Side-chain changes in a nanobody against ribosome-binding factor A

The target is bacterial ribosome-binding factor A, which helps the small ribosomal subunit mature.

Target sequence: MKLVTKRQARVGDLLARTIAEMIHRKIKDPRIDGVTITGVDVSMDLKIGRVFFCIHNEDNRDQAQQGLDSSAGYLRHELRKMLRLKNVPVLSFQYDTSFEYGSKIDSILEDIEKDEKPGS

Starting nanobody: QWQLVESGGGLVQAGGSLRLSCTASGFDFDLRNMAWYRQTAGNEREWVAFINLFDFFAYAKSVKGRFTISRDNAKNTVYLQMNSLKPEDTAVYYCATSYKHTPKAEGYDYWGQGTPVTVSS

The predicted pose of the binder on its target:
């Protein structure tokens, strides 16, 4: 049975957007520079939030993982304050192997490198 | 009661373009991840593209650079713009929805009935 409740989905969306903002604005760890949050899956009991991420330069993947792991407690603390939630899920950061990494990053880079007009 | 309805399929010459639409009726479209799959006879469904609730989207290698997924939450609709079509793109195209972050078909709760696309050489 693969039920995901509306509450899990809403909490996941909220965490994903808030964590992405905090990483870009508040955390100054150079190991996580260039990290993109790609999604969050929250467990059925709402106790664990699996946070997916990618990074353009795969050589920095292990450093990014370490930086995110070391920031997990701080991020969870700030999330509780910002979202006024009694119980914020424990954050578990995972490199996004769900999709082919190069395809996502290549799409972002192609949007930036515009010698040609985007198709519409 | 959930329903996904694909449209826009048909016959097109190689090198041509088609735009597929998938309209959802039900609830919570704006909380749902959406994906496109395709299937040829005798084969398992192949993931084609994925879009989540915000700016993340992904494509299978075979279609990257040629296909574009997008969504319009006001119309409860997801699109697949298919350019530079090849005979190998001939398939029945399905849209699907899930709350999960996954390209695996087993993670999708609801599926449309499919829209056939034929690309002639």
């Amino acid at each position: 049975m693969k039920l995901v409740t509306k509450r899990q989905a809403r909490v996941g969306d909220l965490l994903a957007r808030t964590i992405a903002e905090m990483i870009h604005r508040k955390i100054k760890d150079p190991r996580i520079d260039g990290v993109t949050i790609t999604g969050v899956d929250v467990s059925m009991d709402l106790k664990i939030g699996r946070v997916f991420f990618c990074i353009h330069n795969e050589d920095n993947r292990d450093q990014a993982q370490q930086g995110l792991d070391s920031s997990a407690g701080y991020l969870r603390h700030e999330l509780r304050k910002m979202l006024r939630l009694k119980n914020v899920p424990v954050l578990s950061f995972q490199y996004d192997t769900s999709f082919e990494y190069g395809s996502k990053i290549d799409s972002i880079l192609e949007d930036i490198e515009k010698d040609e007009k985007p198709g519409s | 009661q959930w329903q996904l309805v694909e449209s826009g399929g048909g016959l097109v010459q190689a090198g041509g373009s088609l735009r597929l639409s998938c309209t959802a009726s039900g609830f919570d479209f704006d909380l749902r991840n959406m994906a496109w799959y395709r299937q040829t006879a005798g084969n398992e469904r192949e993931w084609v593209a994925f879009i989540n609730l915000f700016d993340f989207f992904a494509y299978a290698k075979s279609v990257k650079g040629r296909f574009t997924i997008s969504r319009d939450n006001a119309k409860n609709t997801v699109y697949l713009q298919m350019n530079s079509l090849k005979p190998e793109d001939t398939a029945v195209y399905y849209c699907a929805t899930s709350y999960k972050h996954t390209p695996k078909a087993e993670g999708y709760d609801y599926w449309g009935q499919g829209t056939p696309v034929t690309v002639s050489s």

The site spans the target's N-terminal tail, a charged helix running through K6, D13 and R17, strands bearing T38, D41 and F52, and a loop containing D96 and F99. Both chains are numbered sequentially, without antibody-specific numbering. All structures and binding effects here are computed predictions, not measurements. Each candidate changes the binder and is compared with the baseline, the best design so far.

1. Problem: Judge A58G/H101K: does predicted binding drop? Solution: Yes, sharply, so the baseline stays. Binder A58 originally rests against target F99, while binder H101 contacts target T38, F52 and F99 and hydrogen-bonds to D96 and, through its backbone, D41. The candidate cannot be placed reliably on the target, and this pair alone cannot show which change is responsible.

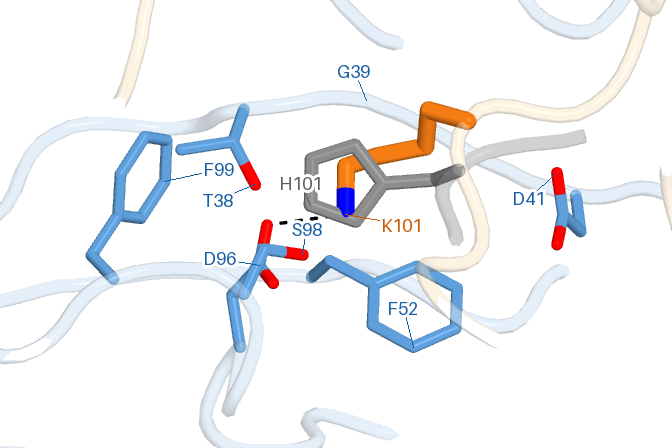
H101K near target T38, F52, D96 and F99, with the old side chain gray, the new one orange and target residues blue. Here and below, any dashes link polar atoms that lie close in one sampled model; a bond that most other predictions lack is treated as absent in the text.

2. Problem: Is F50M/Y99N predicted to bind more strongly than the baseline? Solution: No, about equally, and it is set aside. Binder M50 still meets target F99, but the shorter N99 gives up tyrosine's packing against target V4, T5 and A9. The binder shifts, and its D28 leaves target K6 for a salt bridge with R10, which may offset the loss.

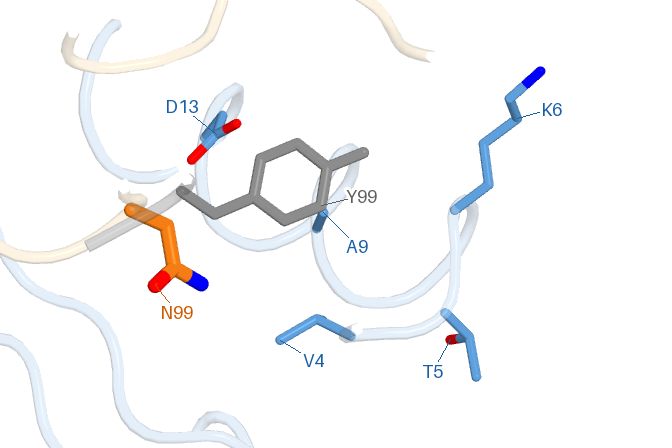
Y99N beside target V4, T5, A9 and D13.

3. Problem: Does H101V cost anything in modelled binding? Solution: Yes, a great deal, so histidine stays. No dependable bound structure emerges. Valine is short and has no polar side-chain atoms, so it probably cannot span the gap between target T38, F52 and F99, and it cannot replace the hydrogen bond to D96.

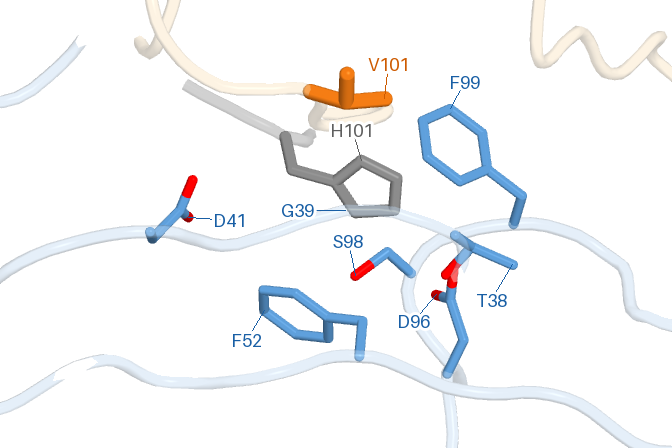
H101V laid onto the earlier design's pose, among target T38, F52, D96 and F99.

4. Problem: Does P103Y/D109E hurt predicted binding? Solution: No, it is essentially unchanged, and neither change is kept. Binder Y103 retains proline's contact with target S98 but loses F99. Binder E109 reaches target L3, whereas the shorter aspartate had no steady partner. Gains and losses may cancel as the binder repositions.

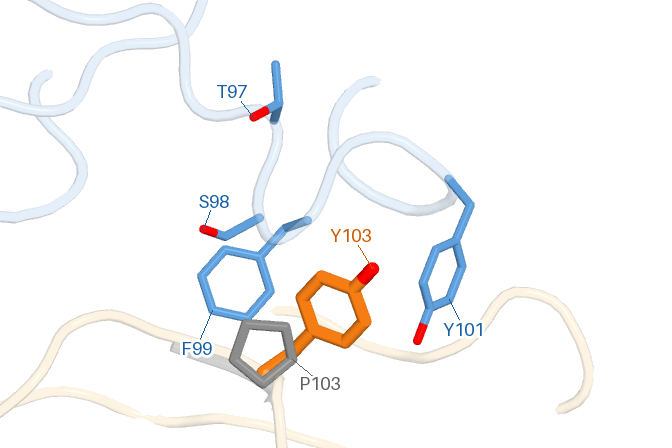
P103Y beside target S98 and F99.

5. Problem: Statement: L53T/K100R would impair recognition of the target. True? Solution: Not true; predicted recognition improves, and this becomes the baseline. Binder T53 keeps the backbone hydrogen bond to target R17 and adds a hydrogen bond to D13, whose carboxylate plausibly suits a hydroxyl better than leucine's hydrocarbon. Binder R100 preserves lysine's contact with target V4 and also reaches M1. Either change could supply the gain.

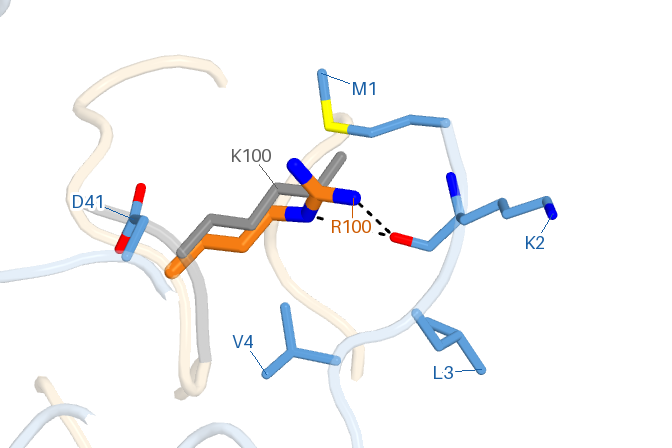
K100R beside target M1, L3 and V4.

6. Problem: Judge D28E/L31Y: does computed binding drop? Solution: Yes, it drops, and the baseline stands. Binder E28 adds a salt bridge to the existing contact with target K6, while binder Y31 keeps leucine's contacts with target R10 and D13 but loses K6. The binding position shifts, perhaps to accommodate the ring. A new salt bridge does not guarantee a better design.

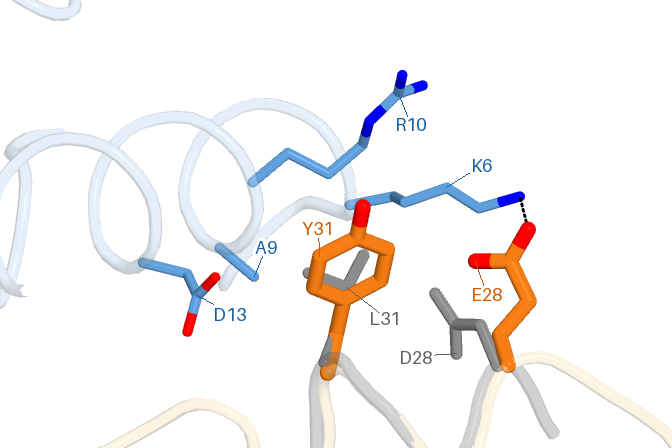
L31Y and D28E alongside target K6, R10 and D13.

7. Problem: Is A58L/H101F a stronger binder than the baseline in the prediction? Solution: No, far weaker, and it is dropped. Binder L58 still touches target F99. In a shifted arrangement, binder F101 lies against target T38, D96 and S98, losing histidine's contacts with F52 and F99 and its hydrogen bonds to D96 and the T38 backbone. Lost polar bonding and extra bulk at binder position 58 may both contribute.

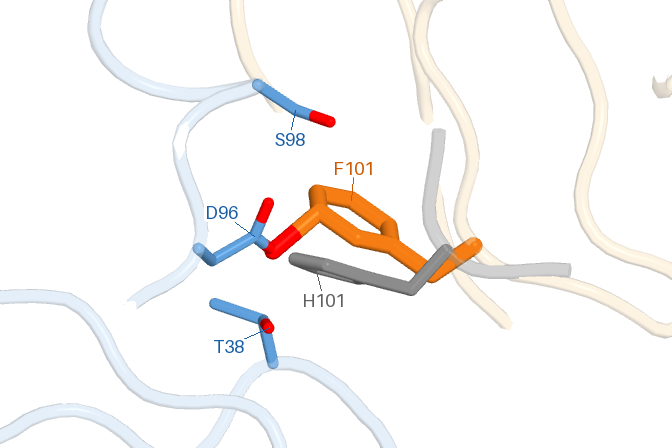
H101F near target T38, D96 and S98, with the old binder laid onto the new pose.

8. Problem: Does T102Y/P103Q cost any predicted binding? Solution: No, binding holds, and the baseline is retained. Binder T102 only grazed target F99, whereas Y102 settles against target F52 and S98. Binder Q103, however, largely surrenders proline's packing against target S98 and F99, and binder H101 loses F99 as the complex adjusts. This looks like an even trade.

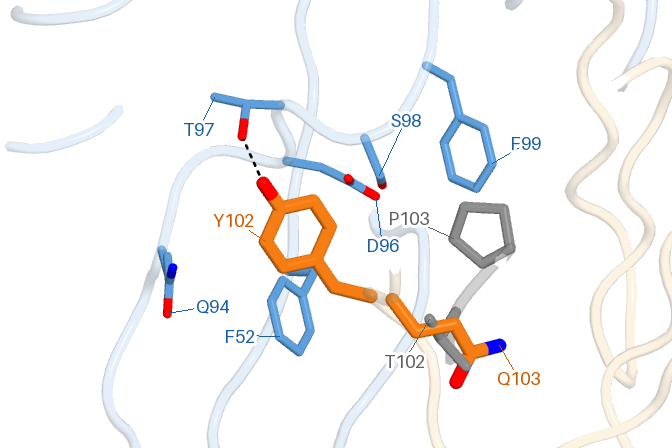
T102Y and P103Q near target F52, S98 and F99.

9. Problem: Does G107D hurt modelled binding? Solution: No, it is about the same, and the change is not adopted. Glycine scarcely reaches target M1, and aspartate finds no lasting partner, so there is probably little to lose. Elsewhere, binder F54 loses contact with target R17 without evident cost.

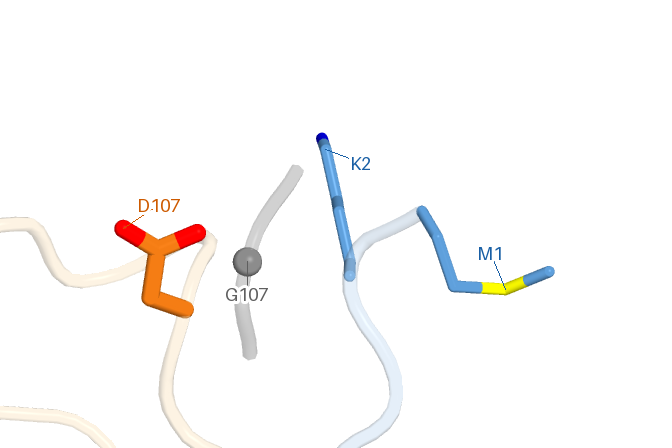
G107D near target M1 and K2.

10. Problem: Statement: H101K alone would impair recognition. True? Solution: Not true; predicted recognition stays steady, and the baseline keeps histidine. Although the binder moves, lysine's long chain preserves packing against target T38, F52 and F99, and a salt bridge to D96 and a hydrogen bond to S98 replace histidine's bonds. This casts suspicion on A58G in candidate 1, though that baseline was different.

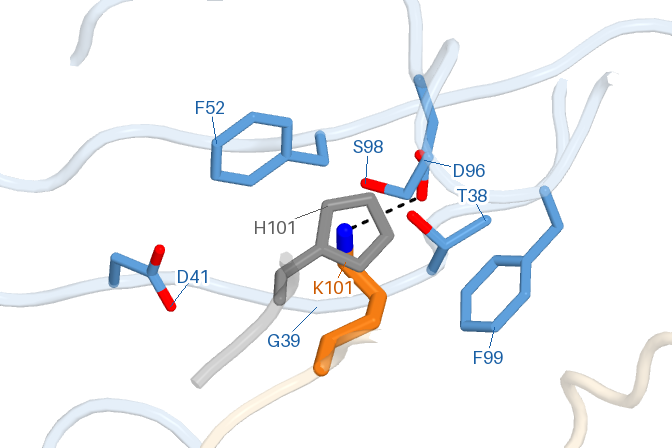
H101K among target T38, F52, D96, S98 and F99.

11. Problem: Judge H101F/P103L: is binding expected to drop? Solution: Yes, it drops, so both changes are discarded. Binder L103 keeps proline's partners, target S98 and F99. Binder F101 packs broadly against target T38, G39, F52, D96 and F99, but histidine's hydrogen bonds vanish and the binder shifts. Together with the other replacements of H101, this suggests that packing alone is insufficient here, although L103 may share the blame.

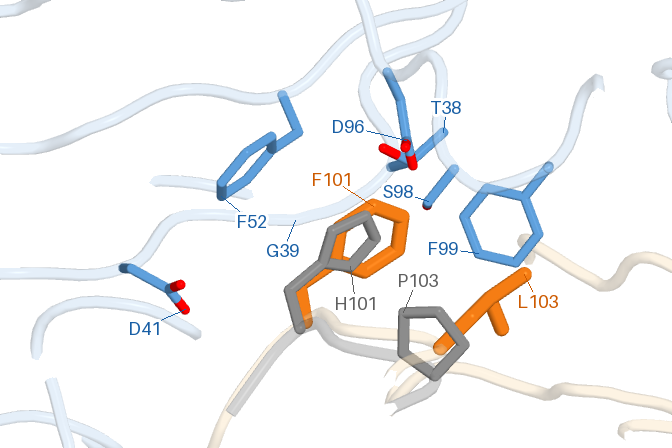
H101F and P103L near target T38, F52, D96 and F99.

12. Problem: Is R100S/G107M predicted to bind more strongly than the baseline? Solution: Yes, and both changes carry forward. Binder S100 mostly relinquishes arginine's packing against target M1 and V4. Meanwhile, binder M107 lies against target M1 and L3, where glycine only brushed M1, and binder D109 also meets L3. Covering this hydrophobic tail plausibly outweighs the losses, which include binder F54's contact with target R17 and binder H101's bond to the target T38 backbone. Neither change is tested alone.

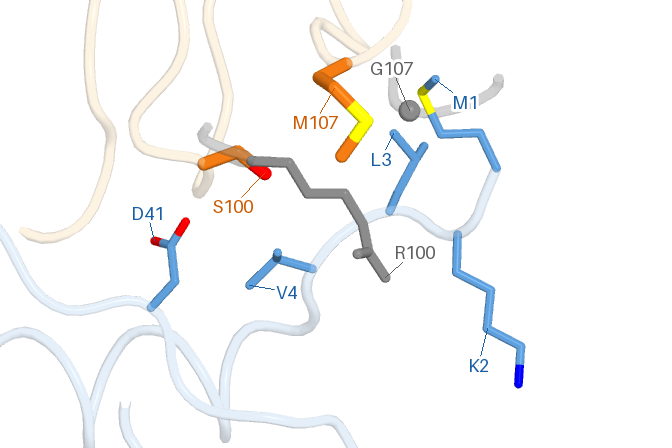
R100S and G107M beside target M1, L3, V4 and D41.

13. Problem: Does F54I cost anything in computed binding? Solution: No, it gains binding and becomes the baseline. Phenylalanine at this stage contacts only target A16, while isoleucine contacts both A16 and R17. This single change earns the credit, probably because a compact, branched side chain fits the helix surface better than a flat ring.

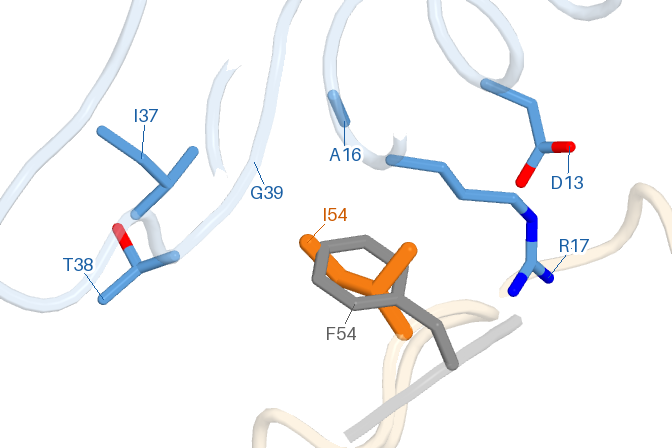
F54I beside target A16, R17 and T38.

14. Problem: Does T53S/Y99H hurt predicted binding? Solution: Yes, it hurts, and the baseline remains. Binder S53 preserves both of threonine's hydrogen bonds, to target D13 and R17. Binder H99 touches only target T5, where tyrosine also covered V4, K6 and A9. That shrunken footprint is the likelier cause, though the changes are not separated.

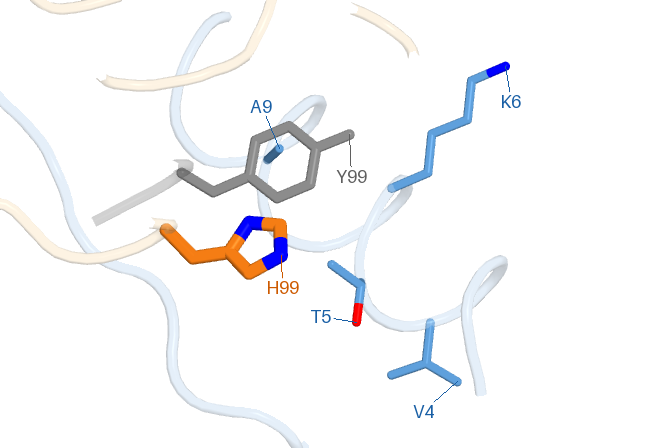
Y99H beside target V4, T5, K6 and A9.

15. Problem: Statement: Y99L/T102V would impair recognition. True? Solution: True, predicted recognition is impaired, and the pair is not kept. Binder L99 retains tyrosine's partners, and binder V102 gains target F52. The interface rearranges: binder L31 loses target K6 and D13, binder H101 trades target T38 for D13 and G39, and binder S100 hydrogen-bonds to target D41. These mixed contacts do not clearly explain the decline.

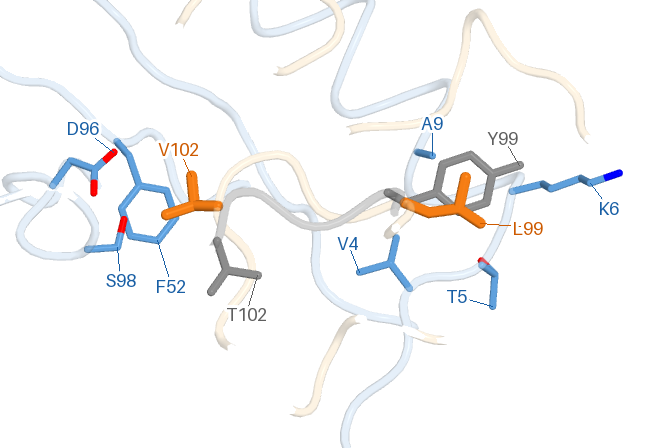
Y99L and T102V near target V4, K6, A9 and F52.

The best design overall is candidate 13, which differs from the start by L53T/F54I/K100S/G107M. It is predicted to bind far better than the start, with a confidently modelled interface.

Final nanobody: QWQLVESGGGLVQAGGSLRLSCTASGFDFDLRNMAWYRQTAGNEREWVAFINTIDFFAYAKSVKGRFTISRDNAKNTVYLQMNSLKPEDTAVYYCATSYSHTPKAEMYDYWGQGTPVTVSS

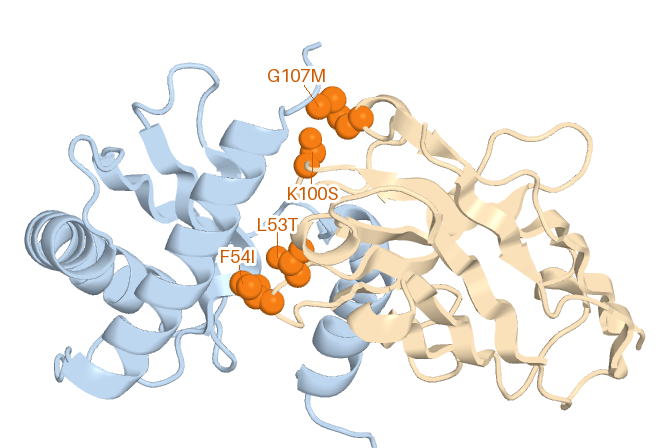
The whole final complex, with the target pale blue, the binder pale orange and side chains that differ from the start as orange spheres.

The predictions favor a side chain at binder position 101 that both packs among target T38, F52 and F99 and bonds to D96, as histidine and lysine do. Binder W47, F50, F56, A58 and P103 surround target F99, while binder N52 bonds to the target T38 backbone. Along the target helix, the preferred binder has leucine at 31, a hydroxyl at 53 facing target D13, isoleucine at 54 and tyrosine at 99. Binder M107, paired with S100, suits the target's hydrophobic tail.

The predictions argue against purely nonpolar side chains at binder position 101. On the less certain evidence of paired changes, they also discourage glycine or leucine at 58, tyrosine at 31, and histidine or leucine at 99.